Designing a minibinder against a cupin domain protein

The binder covers a patch of strands and loops on a cupin domain protein from Planctomycetota. The patch mixes aromatic rings and prolines with small residues that leave the backbone accessible.

Target sequence: MANTTVLNAGPWQDLHQHVFEHGPTKAPGKLFVKEALGATGCEMSLNKLPAGAAYPFTHRHQQNEELYVVVSGSGEFYADGQLFPLSEGTVLRVAPAGVRSIKAGDEADLCFLCIQAAAGTLTGGTITDGEMVDASFAWPTATAQA

Starting binder, 66 residues: MKKKYTKEEKERKYEEAKEKIIKYKEEEGKDPGEFSFLVLDERPFTAEQRKKLHELYNELMAIVMN

The predicted pose of the binder on its target:
């Protein structure tokens, strides 16, 4: 297997064409990427809630924490009895035990990423896990080889 | 309920729970629209109707997670 896998989900305005399926259940506008990419350290979904739509339930996780990243639109996030406004660039974290839900405002679709990883397992972070390779690198030019 | 359903039982119970949601919307005079097991358009519903829909969705999700 190569070190890189690429998934092109298409424009966010068309995300509803991706339908998450689990048995007989279907949810348009939700695309999980872990399996398609072969990721082993986290899961991520791309999500689009149409204007006025909400998750009509709450849930929590046993082991995974989640980061929610709002890409566009507005809405509200519910967590443990509190409401948090959502707008482009809002980032929030929910611990596994947090009882959460999310909804779009009435005027625009809410597009967001949800990233899951096992809480407490990341070592390092920022750039500290990185190492320099090939000090002579230059970006390739798009030239034909003779 | 803690009984683990067979695949066929789960599918049948899911369809029954889904139908309860659709029927409630129709009884309340609303267009049920396209069904999603995760997402509810709340705009046409009052707070009282939303509370009932949340109860029905909780029943549906219990089947999904079985």
């Amino acid at each position: 297997m190569a070190n890189t896998t690429v998934l092109n989900a298409g424009p966010w305005q068309d995300l509803h064409q991706h339908v998450f399926e689990h048995g007989p259940t279907k949810a348009p506008g939700k695309l999980f990427v872990k399996e398609a990419l072969g990721a082993t350290g986290c899961e991520m979904s791309l999500n689009k809630l149409p204007a006025g739509a909400a998750y009509p339930f709450t849930h929590r996780h046993q082991q995974n924490e989640e980061l929610y990243v709002v890409v566009s639109g507005s809405g509200e996030f519910y967590a443990d009895g509190q409401l948090f406004p959502l707008s482009e660039g809002t980032v929030l974290r929910v611990a596994p035990a947090g009882v959460r839900s999310i909804k779009a405002g009435d005027e625009a679709d809410l597009c967001f990423l949800c990233i899951q990883a096992a809480a407490g397992t990341l070592t390092g972070g920022t750039i500290t896990d990185g190492e320099m390779v090939d000090a002579s690198f230059a970006w390739p030019t798009a030239t034909a080889q003779a | 309920m803690k009984k683990k359903y067979t695949k066929e039982e789960k599918e049948r119970k899911y369809e029954e729970a889904k139908e309860k949601i659709i029927k409630y919307k129709e009884e309340e005079g609303k267009d049920p629209g396209e069904f999603s097991f995760l997402v509810l358009d709340e705009r046409p519903f009052t707070a009282e109707q939303r509370k009932k829909l949340h109860e029905l969705y909780n029943e549906l999700m219990a089947i999904v997670m079985n």

The binder meets the target with two helices and the loop between them. Its first helix rests on target P24 and T25, its loop runs from the target strand around A27 to the target loop around G52, and its second helix covers target P56 and F57. All structures and binding outcomes here are computed, and none has been measured. Each mutant is made from, and compared with, the best design so far, called the reference. Residues belong to the binder unless marked as the target's.

The first mutant combines E11Q, F37L and V39L. E11, in the first helix, touches target P24. In the loop, F37 lies against target F20, T25, K26 and A27, and V39 against target L49, A53 and Y55. The mutant ranks worse and has no reliable docked position. Reshaping the loop's hydrophobic side chains may spoil the fit, but no single mutation can be blamed.

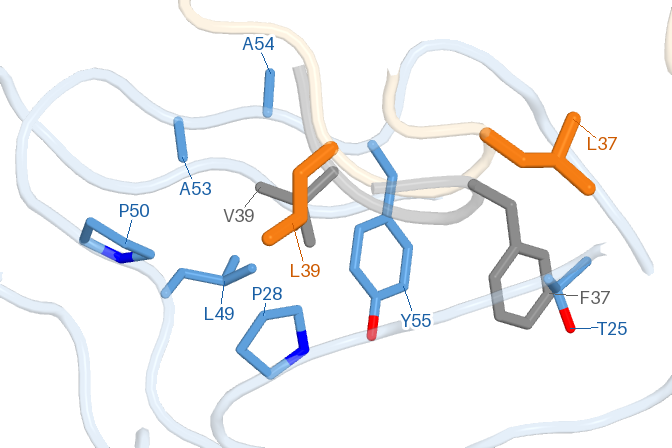
V39L and F37L near target T25, L49 and Y55, with old side chains gray, new ones orange and target residues blue. Only one of the repeated predictions is pictured each time, with dashes for its possible hydrogen bonds; the text goes by what most predictions agree on, which may be fewer bonds.

Y57Q replaces a second-helix tyrosine that rests on target P56. The mutation is predicted to be deleterious, and the binder's placement becomes uncertain. Aromatic rings stack well on proline, and glutamine probably cannot supply that broad surface.

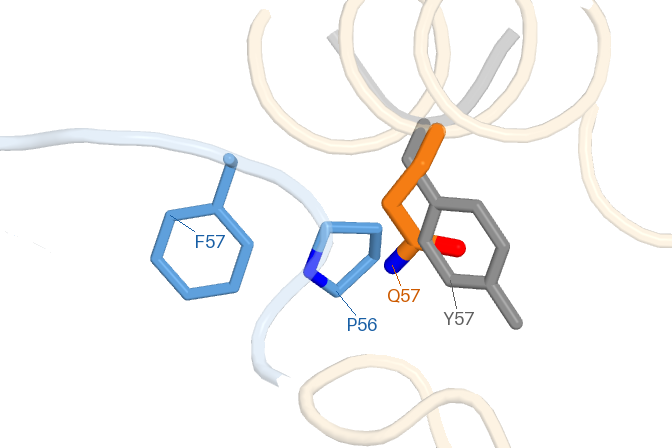
Y57Q beside target P56 and F57.

S36V alters a loop serine that only grazes target K26, A27 and P28. It is computed to be unfavorable. No dependable complex emerges, so contacts cannot explain the result.

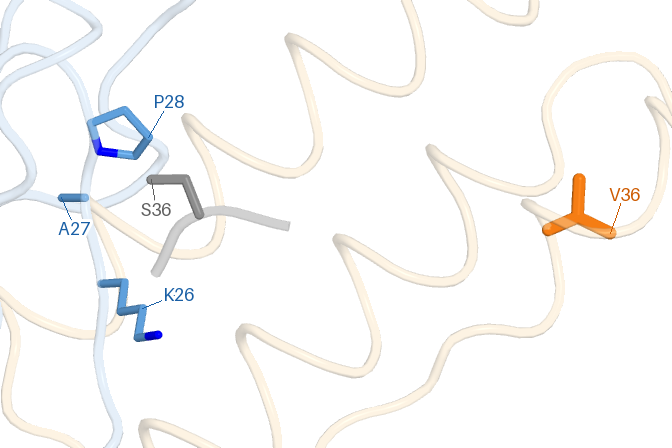
S36V laid onto the reference pose, near target K26, A27 and P28.

S36N gives the same lightly touching position an amide. This mutant is predicted to bind better and becomes the reference. N36 settles against target A27, suggesting that it reaches the strand better than serine while staying polar.

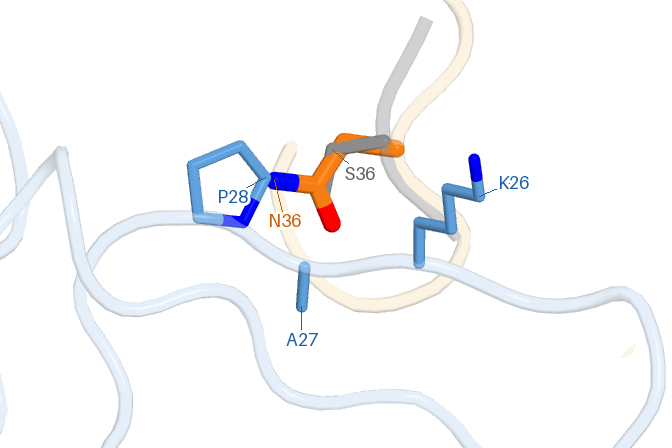
S36N beside target K26, A27 and P28.

N36L and F37L place leucines where the loop meets target A27 and, through F37, target F20, T25 and K26. The pair ranks far worse, with no trustworthy binding arrangement. Loss of the amide, the ring or both could be responsible.

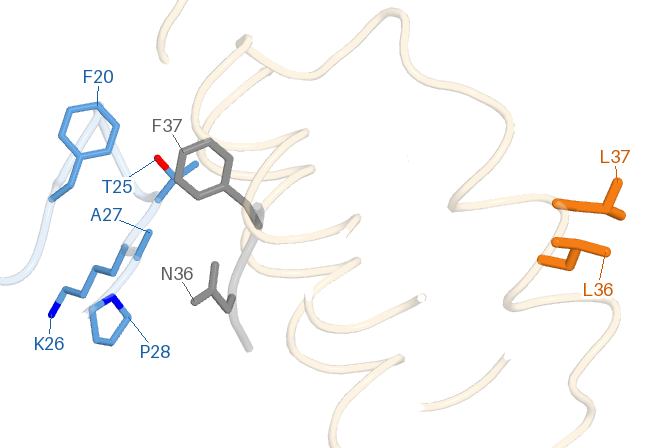
N36L and F37L laid onto the reference pose, near target F20 and T25 to P28.

F35Y and E42A are both in the loop. F35 brushes target K26, while E42 touches target A54 and makes a backbone-to-backbone hydrogen bond with target G52. The mutant is predicted to bind worse. Y35 finds no lasting partner, A42 loses the bond, and residues 36 to 38 shed some strand contacts. The looser loop seems to outweigh new contacts from H54 and N58 to target T58.

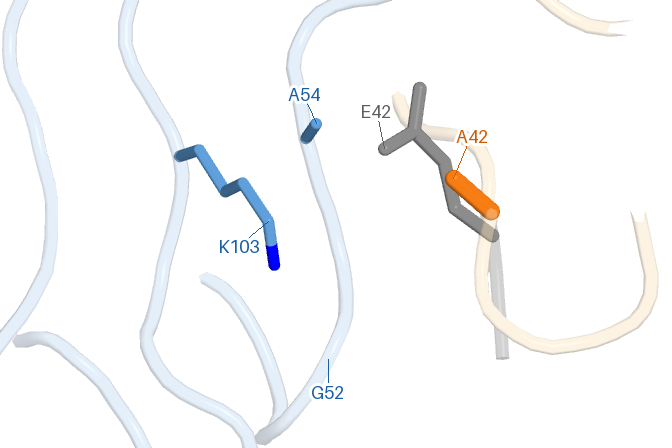
E42A near target G52, A54 and K103.

L38E, L40F and M61V come together. In the loop, L38 contacts target A27, K30 and F57, while L40 pairs its backbone with target A54 and touches target P56. M61, in the second helix, leans on target F57. The combination is predicted to be severely damaging and cannot be placed with confidence. Burying a charge at position 38 is one plausible cost, though the size changes at 40 and 61 may also matter.

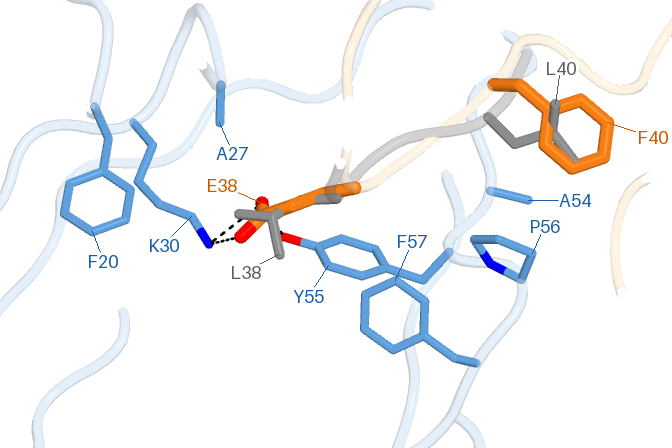
L38E and L40F among target A27, K30, A54, P56 and F57.

E42V changes the loop residue next to target G52 and A54, and R50F replaces a second-helix arginine with no stable contact in the reference. The mutant ranks far better, and both mutations are carried forward. V42 keeps the backbone bond to target G52 and touches target K103, while F50 lies on target P56. H54 shifts from that proline to target F57 and hydrogen bonds to target T58, and L38 reaches target F20. Added nonpolar packing probably helps, but neither mutation is tested alone.

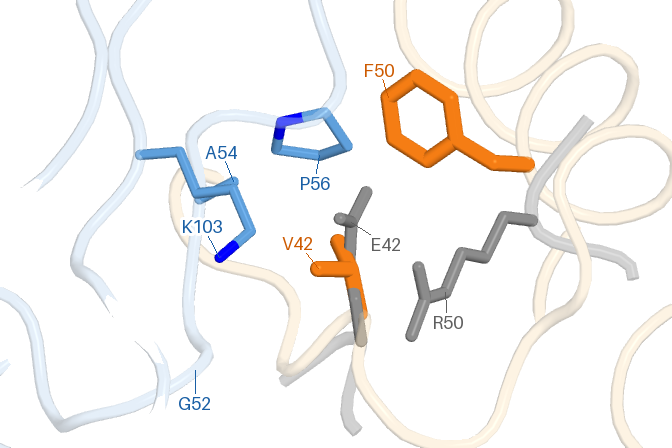
E42V and R50F with target G52, A54, P56 and K103.

F37N, D41F and N58Y span the loop and second helix. F37 covers target F20 and T25 to A27, D41 skims target G52 and A53, and N58 touches target F57 and hydrogen bonds to target T58. The set is computed to be strongly unfavorable. N37 moves to target P28, F41 meets target P50 and A53, and E34 forms a salt bridge with target K26, but Y58 makes only glancing contact. The gains apparently do not repay the lost hydrogen bonds and strand packing.

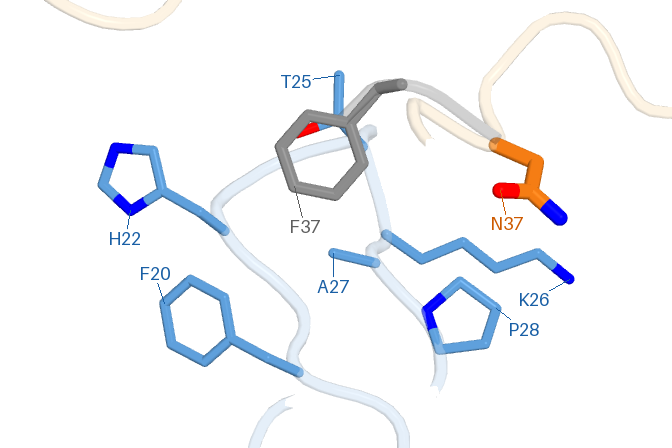
F37N near target F20, H22 and T25 to P28.

L53W enlarges a second-helix residue that hardly reaches target P56. The mutant is predicted to bind much worse. W53 does contact the proline, but H54 trades its bond to target T58 for one to the backbone of target P56, and L38 leaves target F20. The bulky ring probably displaces more useful interactions.

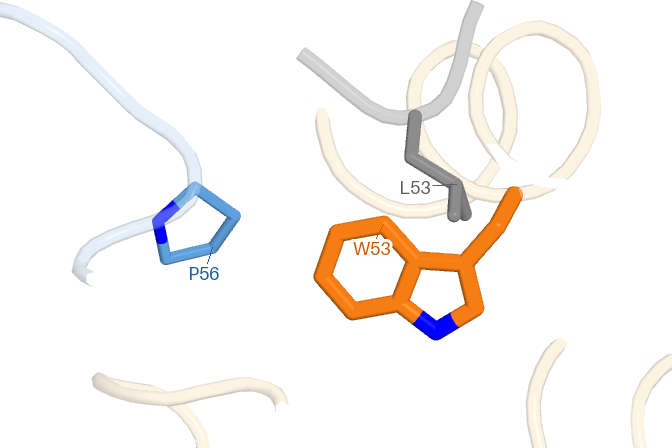
L53W beside target P56.

E27S changes a first-helix residue with no regular target contact, and L38F changes the leucine lying against target F20, A27, K30 and F57. Together they are predicted to be neutral, so the reference stands. F38 gains target Y55 but gives up target F20, and N36 leaves target A27, which may amount to an even exchange.

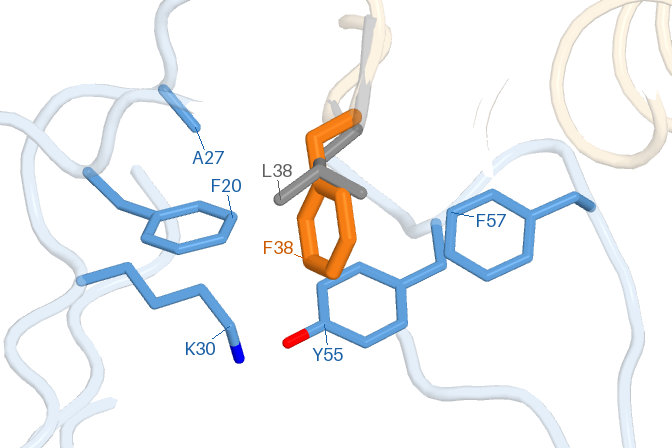
L38F among target F20, A27, K30, Y55 and F57.

L38F appears again, now with F37P and E48K. The leucine has the same partners as before, F37 covers target F20 and T25 to A27, and E48, in the second helix, has no consistent partner. This mutant is computed to be favorable and becomes the reference. P37 touches only target T25, while F38 keeps all the leucine's partners and adds target Y55. N36 hydrogen bonds to the backbone of target P28, V39 moves from target L49 and Y55 to target P50, and K48 remains unengaged. Proline may shape the loop to suit F38, although its contribution is not isolated.

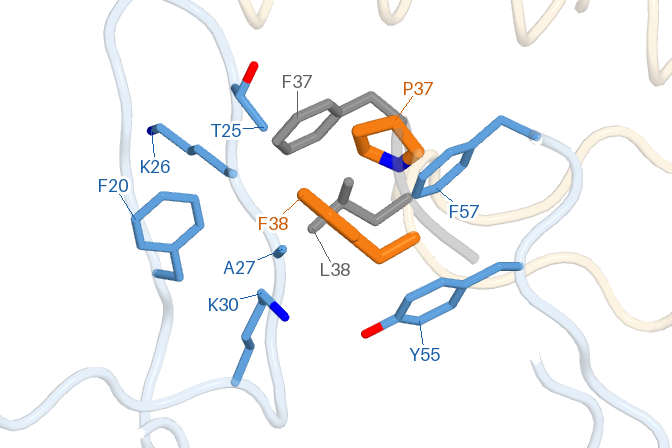
F37P and L38F with target F20, T25, A27, K30, Y55 and F57.

K10Y and N58L alter one polar residue in each helix. K10 hydrogen bonds to target H22, and N58 to the backbone of target T58. The pair is predicted to be highly deleterious. Y10 touches target P24 and L58 stays against target F57, but both bonds disappear, as does the one from H54 to target T58. Nonpolar contact seems a poor substitute here.

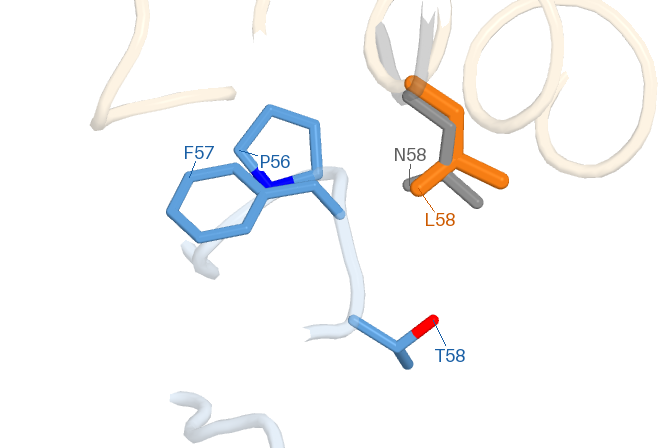
N58L beside target P56, F57 and T58.

Y14F accompanies two reversions, N36S and F38L. Y14, in the first helix, touches target P24 and T25, N36 engages target A27 and P28, and F38 sits among target F20, Y55 and F57. The mutant ranks worse. F14 keeps only target P24, S36 just brushes target K26, and L38 gains target T25 but loses target K30 and Y55. Any of these losses could contribute.

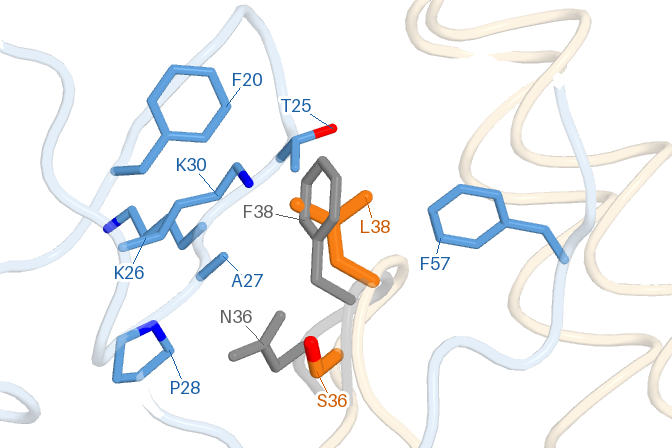
F38L and N36S near target F20, K26, A27, P28, K30 and F57.

M65P replaces a methionine that contacts target H59 from the end of the second helix. It is predicted to be damaging. P65 only grazes target H22, and V64 loses its backbone hydrogen bond to that histidine. Proline probably disturbs the helix end as well as shortening the side chain's reach.

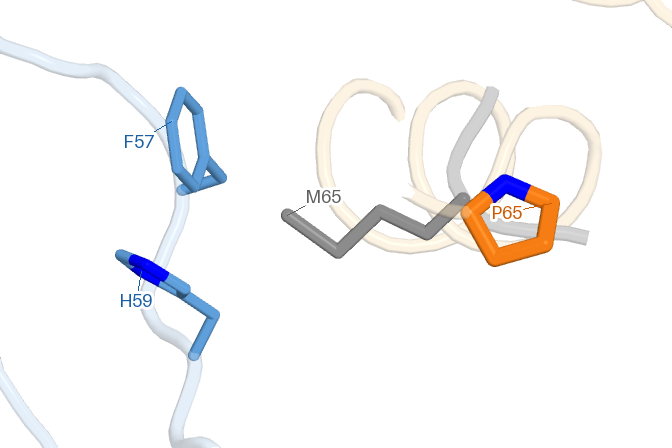
M65P near target F57 and H59.

H54I removes the second-helix histidine that lies against target F57 and hydrogen bonds to target T58. The mutant ranks far worse. I54 touches target P56 instead, while V42, F50 and N58 lose their packing against target K103, P56 and F57, respectively. The histidine appears to position this whole side of the interface.

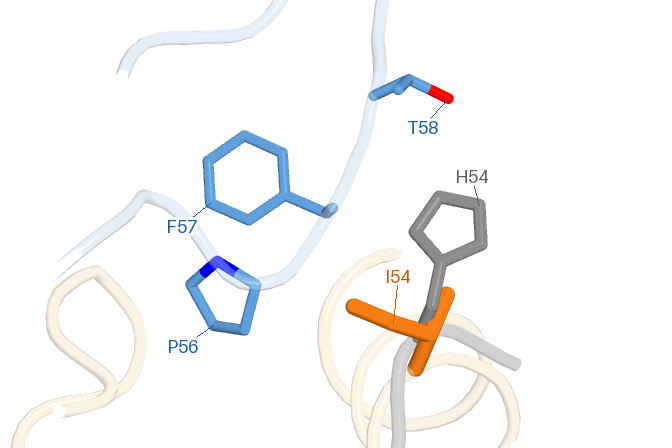
H54I beside target P56, F57 and T58.

N36K replaces the loop asparagine that touches target A27 and bonds to the backbone of target P28. Predicted binding is much worse. K36 scarcely reaches target P28, and F38 loses target K30 and Y55. The long, charged side chain may fit poorly on this lysine-bearing stretch and unsettle the loop.

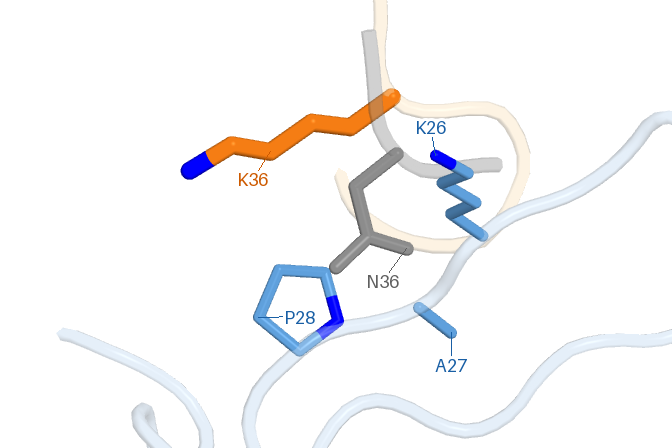
N36K near target K26, A27 and P28.

N36Y puts a ring in place of that same asparagine at target A27 and P28. It is computed to be unfavorable. Y36 lies against target K26 and P28 without the hydrogen bond, and F38 loses target Y55. A compact amide seems to suit this site better than the smaller, nonpolar or larger alternatives tried.

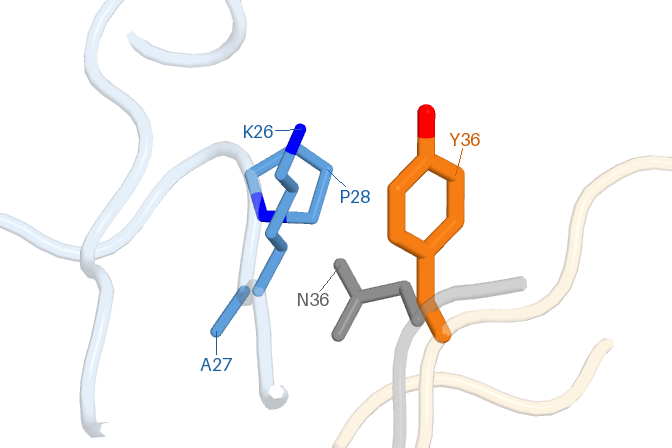
N36Y near target K26, A27 and P28.

F38M and V42A change the loop where F38 meets target F20, A27, K30, Y55 and F57, and where V42 meets target G52 and K103. The mutant is predicted to bind worse. M38 misses target Y55, A42 keeps its backbone bond but loses target K103, and N36 no longer bonds to target P28. Reduced packing at either mutated site is a likely cause.

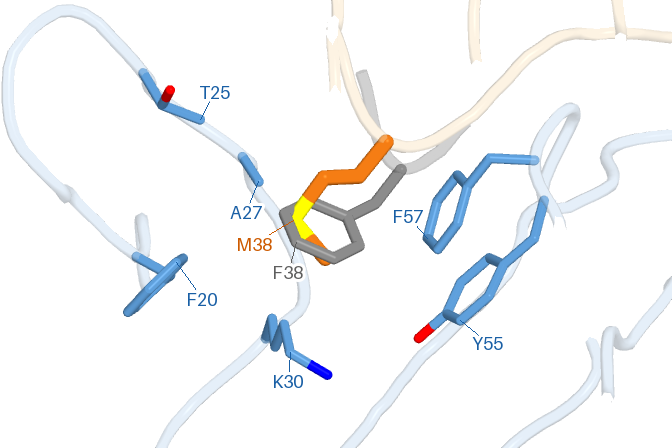
F38M among target F20, A27, K30, Y55 and F57.

The best design overall carries S36N, F37P, L38F, E42V, E48K and R50F. It ranks far better than the start, and its interface is predicted with confidence.

Final binder: MKKKYTKEEKERKYEEAKEKIIKYKEEEGKDPGEFNPFVLDVRPFTAKQFKKLHELYNELMAIVMN

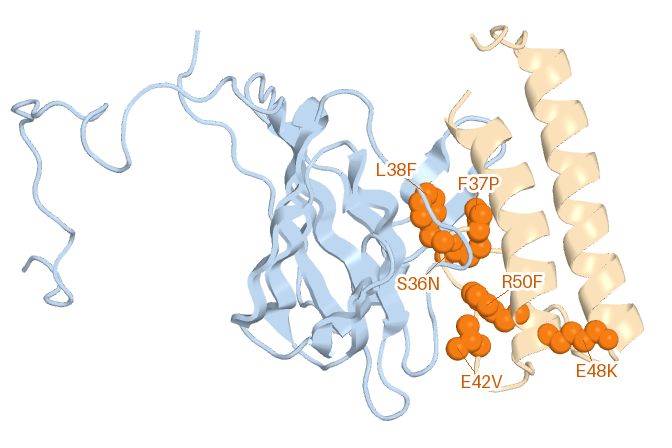
The final complex, with the target pale blue, the binder pale orange and side chains that differ from the start as orange spheres.

Against this target, the predictions favor a loop that combines backbone hydrogen bonds with well-fitted nonpolar side chains. Asparagine is preferred at 36, beside target A27 and P28. Position 38 suits a hydrophobic residue among target F20, Y55 and F57, with phenylalanine doing best in the design that also has P37 and K48. The backbones of 40 and 42 pair with target A54 and G52, and valine at 42 is favored jointly with phenylalanine at 50.

Along the second helix, the predictions favor aromatic rings at 50 and 57 against target P56, polar H54 and N58 hydrogen bonding to target T58, and methionines kept at 61 and 65 against target F57 and H59. They argue against tryptophan at 53, isoleucine at 54, glutamine at 57, proline at 65 and the tested replacements for N36. Evidence against a charge at 38, leucine or asparagine at 37, or loss of the amide at 58 comes only from combined mutations. In general, a new contact is not predicted to pay when it disrupts the loop's packing or the hydrogen bonds to target T58.